Substitutions in an antibody Fv against a winged helix protein

The target is a bacterial winged helix DNA-binding domain-containing protein.

Target sequence: MFKELNPILHSQLRLAIMSILLTVEEAEFVYLKEKTQSTAGNLSVQLDKLSEAGYIEVEKSFVGKRPRTACRITAGGRKAMEEYVETLKEYLSGL

Starting Fv, with heavy (HC) and light (LC) chains each numbered sequentially: VH: QVQLLESGGGLVQPGGSLRLSCAASGFEFSYKPMSWVRQAPGKGLEWVSGIKGILDITYYADSVKGRFTISRDNSKNTLYLQMNSLRAEDTAVYYCARADIRASTDYGYAYWGQGTLVTVSS VL: QSVLTQPPSASGTPGQRVTISCSGSSSNIGGYDVSWYQQLPGTAPKLLIYKNNNRPSGVPDRFSGSKSGTSASLAISGLQSEDEADYYCSAYDSSVGFYVFGGGTKLTVL

Here is the predicted structure of the unmutated complex.
Amino acid sequence: MFKELNPILHSQLRLAIMSILLTVEEAEFVYLKEKTQSTAGNLSVQLDKLSEAGYIEVEKSFVGKRPRTACRITAGGRKAMEEYVETLKEYLSGL
Amino acid sequence: QVQLLESGGGLVQPGGSLRLSCAASGFEFSYKPMSWVRQAPGKGLEWVSGIKGILDITYYADSVKGRFTISRDNSKNTLYLQMNSLRAEDTAVYYCARADIRASTDYGYAYWGQGTLVTVSS
Amino acid sequence: QSVLTQPPSASGTPGQRVTISCSGSSSNIGGYDVSWYQQLPGTAPKLLIYKNNNRPSGVPDRFSGSKSGTSASLAISGLQSEDEADYYCSAYDSSVGFYVFGGGTKLTVL
């Protein structure tokens, strides 16, 4: 019997966001938008979902008068990604 | 503050094996892109191997493929390079380096260790 | 052989401007930012330029970088004796999957 894949992470865009955030210290909204090739509206919604799940922290600030949004993966997000990957390996191994 | 400390270098015969370690501290180590970069005496920098991402996907220069294996233990914040079938041309200082991306900026290899010398000689 | 091509040496006298070229391809410099490293004798490399033309804190403004097409250049104005070092360019390469280096340029200050 295959375990359920985490539905918060089982999304093309949310998985891409989390995969990027695992490999960087932090990423700004503009960087994530460029690397995922998403729209600003959709990216914002997906970041909210990840933040509500406790998988990322979002910091809103200003550089001068320009708004800045930066994201970091949390320990919970790293753990959730590790568990997602282990479950996916079971699916892919056909056992 | 970020620190990278290599160890495990030494003198080894051609055909021999050696394992290098790089102890990391001052950042969240797991899954970050890390590389080994070497420099033969009097020569330039040569990227050797890298590892990144949650699957720890490994990458190698053609000159070391099949002979070297990069790995890491995220629980110990340690990067490794297993070097087998060593040749004289593998003689070099081996650096541990970390690529750094923050605030939408790719800093390249912002952090380097001091290096560890590997000498392959009969 | 290095993936990126640099002249093996360069020289200048104090106060002069020197440039160091770096030639790549569409898989690296053509699509990705260039960084430059300074290496003094007996030391690890130090990041000198990132994102084509940005200086980290502590790097004098007489160092500058540029990129055009598949090539990049490091310029050192007001050359000083302490600038005598080896200089390396680097960029991510999509076919390799990591950052690659140029062969290095030994700069001599005459």

All structures and binding changes described here are computed predictions, not experimental observations.

The first candidate carries HC K32Y in CDR-H1. Predicted affinity falls sharply. In the parent sequence, the lysine hydrogen-bonds to the backbone of target L22 and rests against target T23 and V24, where a helix gives way to a loop. With tyrosine, the model finds no reliable binding mode, perhaps because a rigid ring cannot reach that backbone as flexible lysine does. The substitution is dropped.

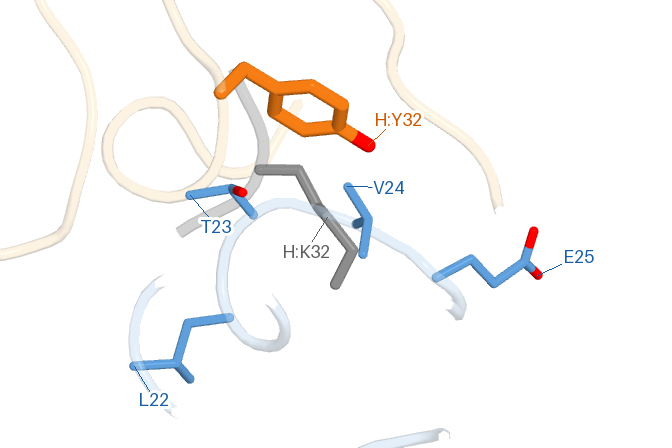
HC K32Y beside target L22, T23, V24 and E25, with the old side chain gray, the new one orange and target residues blue. These views use one predicted model apiece and draw its polar contacts as dashes; the text goes by what most predictions agree on, which may be fewer bonds.

HC S30M, also in CDR-H1, comes out far behind in the prediction. Serine only grazes target L22, yet the methionine candidate cannot be placed with confidence. The old contact does not explain this, though a long side chain may crowd the edge of the interface. Serine stays.

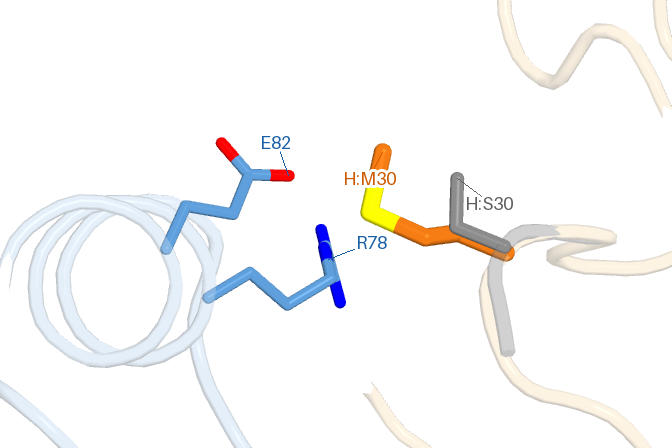
HC S30M laid onto the parent pose, with target R78 and E82.

With HC P33N, predicted affinity decreases steeply. Proline sits against target T23, while asparagine leaves the complex uncertain. The ring plausibly supplies both a nonpolar surface and a constraint on the shape of CDR-H1, and it is retained.

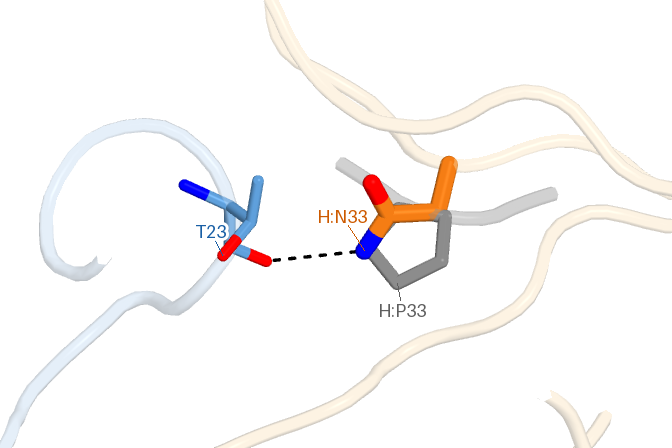
HC P33N next to target T23.

The next candidate combines HC E28G, Y31T, I54V and S104G. It is much less likely to bind, by the model, and is set aside. In the parent sequence, HC E28 forms a salt bridge with target R78, and HC Y31 contacts target L22 and hydrogen-bonds to target E82. HC I54 in CDR-H2 nestles among target L22, M81, E82 and V85, while HC S104 in CDR-H3 hydrogen-bonds to target E28. Every replacement is smaller, and no dependable pose remains, but the loss cannot be assigned to any one of them.

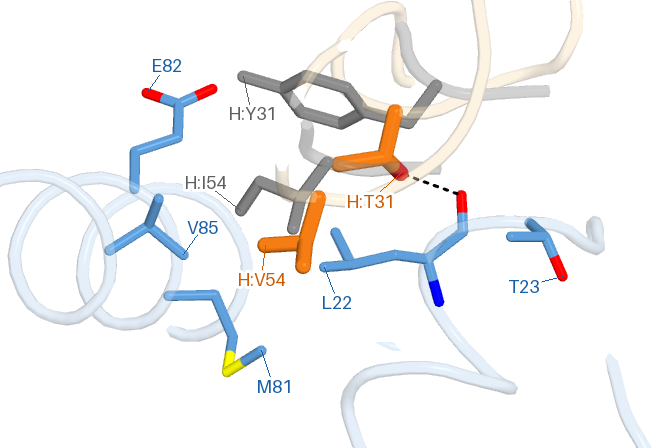
HC I54V and Y31T with target L22, T23, M81, E82 and V85.

HC S104T leaves predicted affinity about unchanged. Threonine lies against target E28 and Y31 but lacks serine's hydrogen bond to the glutamate, which suggests that this bond is dispensable. The parent sequence stands.

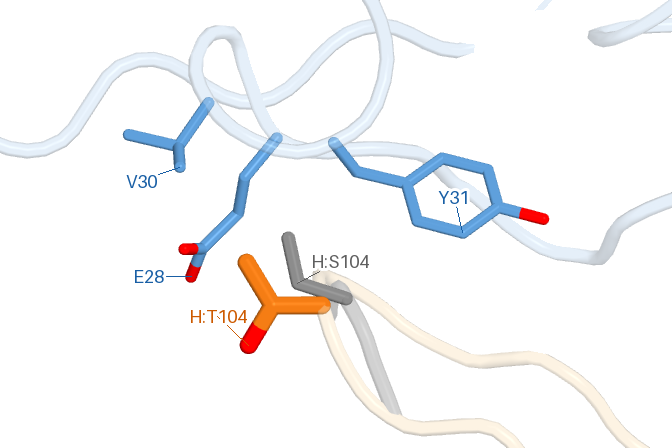
HC S104T with target E28, V30 and Y31.

HC I101M, in CDR-H3, is predicted to impair binding severely. Isoleucine leans on target V24 while its backbone hydrogen-bonds to that of target E25. Methionine gives no trustworthy pose and is not kept. Hydrophobicity alone seems insufficient here, and side-chain shape may matter for aligning the backbones.

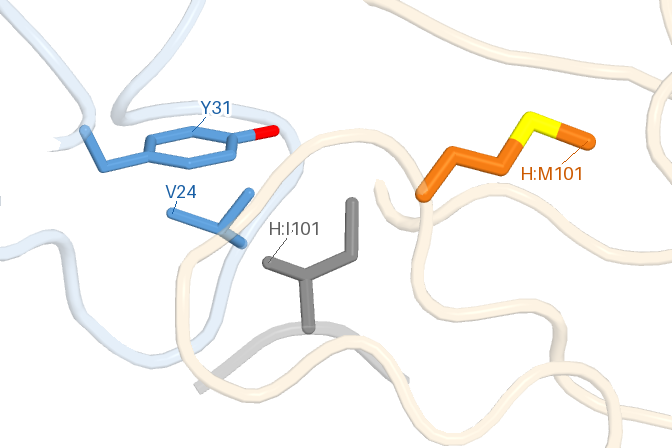
HC I101M laid onto the parent pose, with target V24 and Y31.

Pairing HC Y31K with HC S104Y makes predicted affinity fall a long way. The first removes the ring that meets target L22 and E82, and the second adds bulk where serine meets target E28 and Y31. Lysine might seem a good partner for target E82, but no convincing complex emerges. Either substitution could be responsible, and neither is retained.

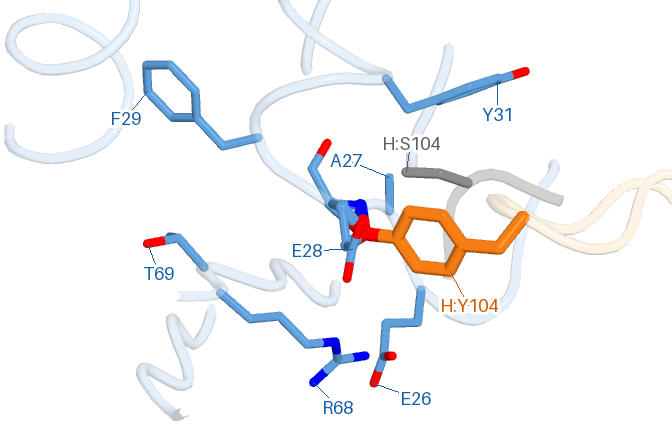
HC S104Y with nearby target residues, including E26, E28, Y31 and R68.

HC E28D together with HC K32Q comes out far behind in the prediction. Aspartate keeps the charge that pairs with target R78 but has less reach, and glutamine lacks the charged amine of the lysine that bonds to the backbone of target L22. The pose is too uncertain to show which matters more, and both are discarded.

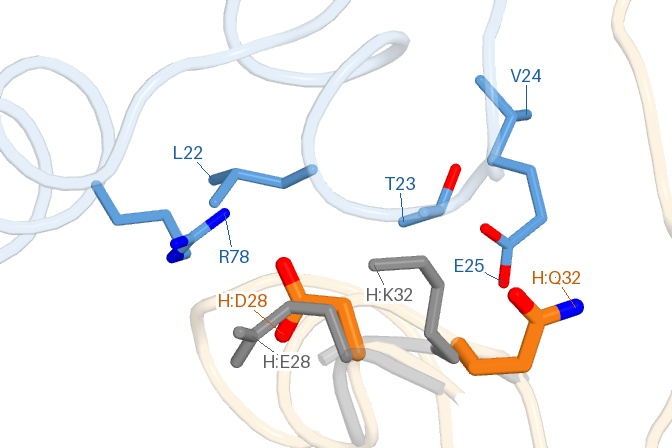
HC K32Q and E28D laid onto the parent pose, with target L22 through E25 and R78.

Another candidate carries HC F27T, Y31H, R98H and I101N. Predicted affinity decreases greatly. In the parent sequence, HC F27 brushes target E25, HC R98 forms a salt bridge with it, and HC Y31 and I101 cover target L22 and V24, respectively. The candidate has no reliable placement, possibly because it gives up positive charge and nonpolar surface together. It is dropped.

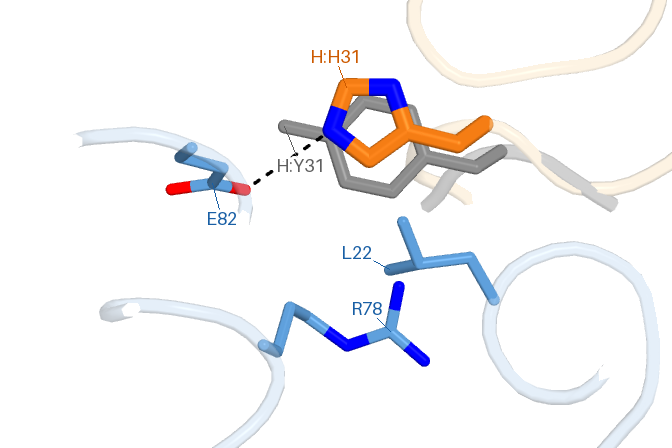
HC Y31H with target L22, R78 and E82.

With HC I101K alone, predicted affinity falls. A charged, flexible chain replaces the branched hydrocarbon against target V24, and the binding mode becomes uncertain. The contacts do not explain why this costs less than methionine. The starting design remains the parent sequence.

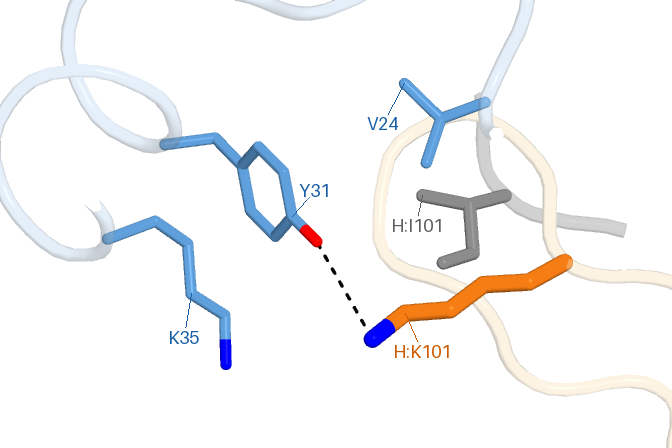
HC I101K with target V24, Y31 and K35.

The next candidate combines HC I101L, A103N and S104A with LC V96I. Predicted affinity rises sharply, and this becomes the parent sequence. HC L101 keeps the contact with target V24, adds packing against target E25, and makes backbone hydrogen bonds to target E26 as well as E25. HC A104 gives up the bond to target E28 but pairs with the backbone of target E26 and lies against target A27 and Y31.

HC N103 only skims target E26, whereas alanine contacted target E28, and LC residue 96, in CDR-L3, has no lasting contact before or after. Elsewhere, HC K32 settles against target L22. Closer backbone pairing between CDR-H3 and the target strand is a plausible source of the gain, although no substitution is isolated.

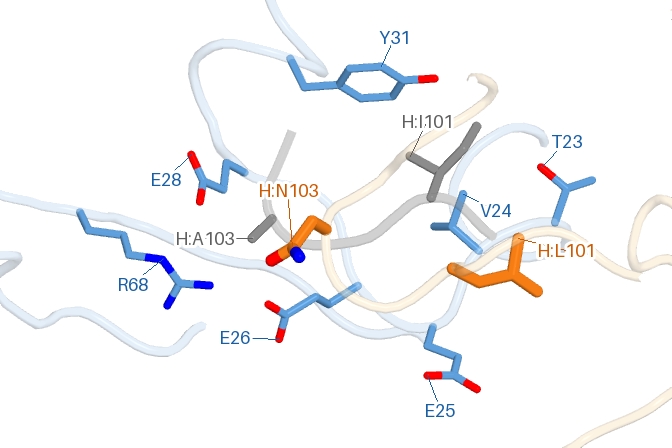
HC I101L and A103N with target T23 through E26, E28, Y31 and R68.

HC R102K is predicted to improve binding and is carried forward. Arginine rests against target E25, while lysine makes only glancing contact with target E25 and E26. A positive charge stays near these acidic residues, but the contacts at this position do not account for the gain.

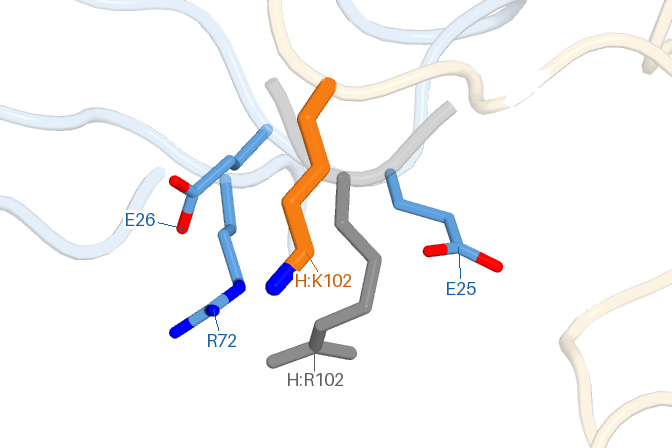
HC R102K with target E25, E26 and R72.

A candidate with HC F27N, E28L, Y31W and N103G is far less likely to bind, by the model. In the current parent sequence, HC N103 is more engaged than when it first appeared, hydrogen-bonding to the backbones of target E26 and E28 and contacting target Y31. Glycine removes its side chain, leucine cannot form the salt bridge to target R78, and tryptophan lacks the hydroxyl suited to target E82. HC F27 has only a marginal contact to lose. Without a dependable pose the effects cannot be separated, and the set is rejected.

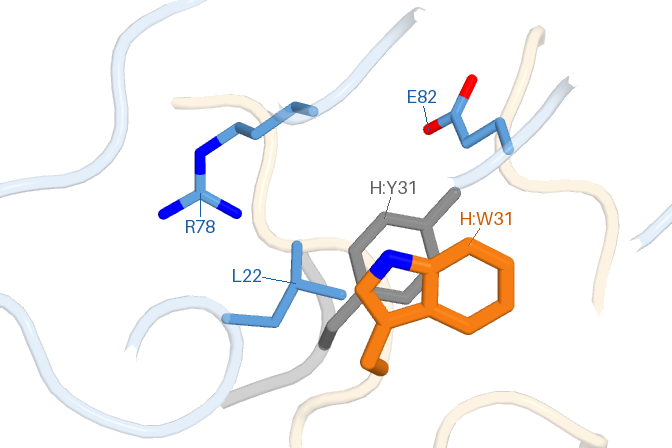
HC Y31W with target L22, R78 and E82.

HC A99P comes out about level in the prediction. Neither residue makes a persistent target contact, so this CDR-H3 position appears to tolerate proline without benefiting from it. Alanine stays.

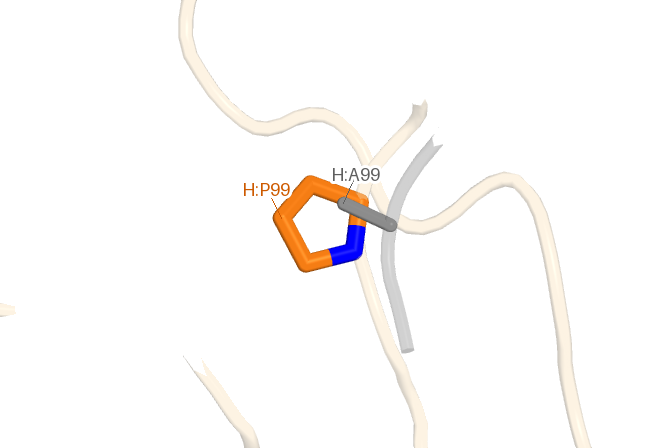
HC A99P, with no target residue near enough to be drawn.

With HC E28S, R98H, N103F and T105D, predicted affinity falls steeply. The salt bridges to target R78 and E25 both disappear, and HC F103 trades asparagine's hydrogen bonds for faint contact with target E26 and R68. HC D105 hydrogen-bonds to target Y31, in place of threonine's contact with target T23. Unchanged residues also let go: HC K32 loses target L22, and HC L101 loses its packing against target V24. The new bond apparently cannot offset this wider loosening, and the parent sequence is kept.

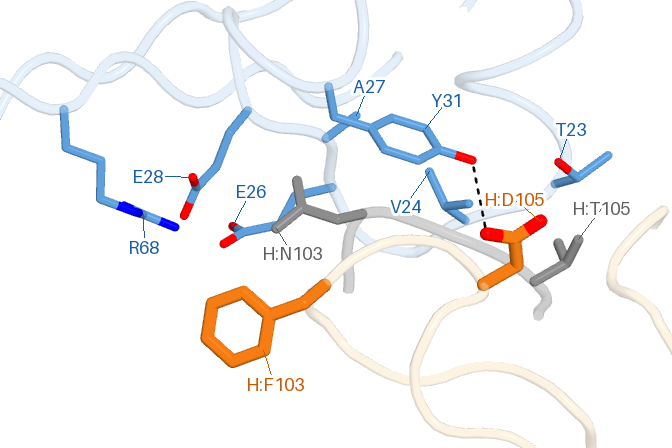
HC N103F and T105D with nearby target residues, including T23, E26, E28, Y31 and R68.

HC I54L is predicted to impair binding. Leucine meets the same target residues as isoleucine, L22, M81, E82 and V85, so no lost contact explains the result. Isoleucine's branching closer to the backbone may fit this helical surface better, and it is retained.

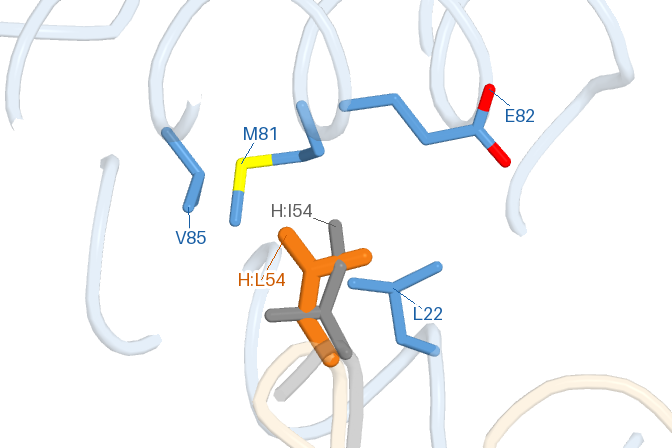
HC I54L with target L22, M81, E82 and V85.

HC D100R with HC Y107E comes out ahead in the prediction, and both CDR-H3 substitutions are kept. HC residue 100 only brushes target E25 in either form, and HC residue 107 has no stable contact. Some packing is even lost, between HC K32 and target L22 and between HC L101 and target E25. The contacts offer no explanation, though exchanging a negative charge for a positive one near an acidic stretch may help.

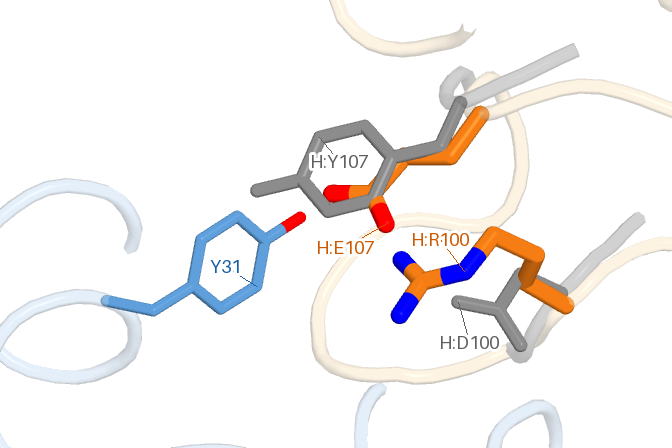
HC D100R and Y107E with target Y31.

This candidate is the best overall, with predicted affinity far above that of the starting design and a confidently modelled interface. It carries HC D100R, I101L, R102K, A103N, S104A and Y107E, plus LC V96I.

Final sequence: VH: QVQLLESGGGLVQPGGSLRLSCAASGFEFSYKPMSWVRQAPGKGLEWVSGIKGILDITYYADSVKGRFTISRDNSKNTLYLQMNSLRAEDTAVYYCARARLKNATDEGYAYWGQGTLVTVSS VL: QSVLTQPPSASGTPGQRVTISCSGSSSNIGGYDVSWYQQLPGTAPKLLIYKNNNRPSGVPDRFSGSKSGTSASLAISGLQSEDEADYYCSAYDSSIGFYVFGGGTKLTVL

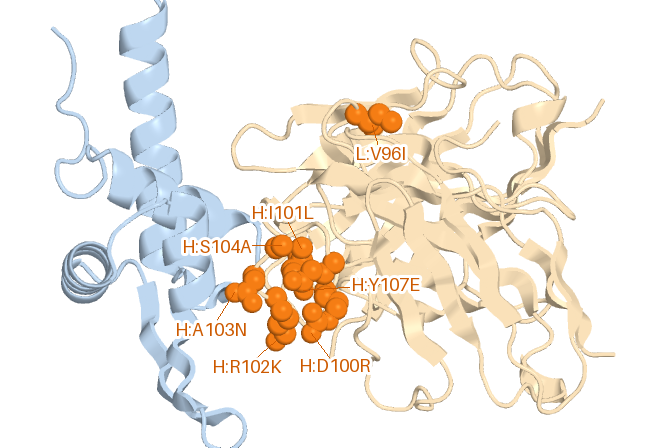
The whole final complex, with the target pale blue, the binder pale orange and side chains that differ from the start as orange spheres.

Against the target's helices, the predictions favor keeping the original CDR-H1 and CDR-H2 chemistry. That means glutamate at HC 28 for target R78, tyrosine at HC 31 for target L22 and E82, lysine at HC 32 for the backbone of target L22, proline at HC 33 against target T23, and isoleucine at HC 54 among target L22, M81 and V85. Arginine at HC 98 supplies the charge partner for target E25. Support for HC 28, 31 and 98 is less direct, since they change only in combinations.

Along target V24 through E28, the predictions favor a CDR-H3 that pairs backbone to backbone, with a branched hydrophobic residue at HC 101, lysine at HC 102, asparagine at HC 103 and a small residue at HC 104 beside target Y31. They disfavor methionine at HC 30, long unbranched side chains at HC 101, tyrosine at HC 32, even the conservative leucine at HC 54, and combinations that remove the salt bridges.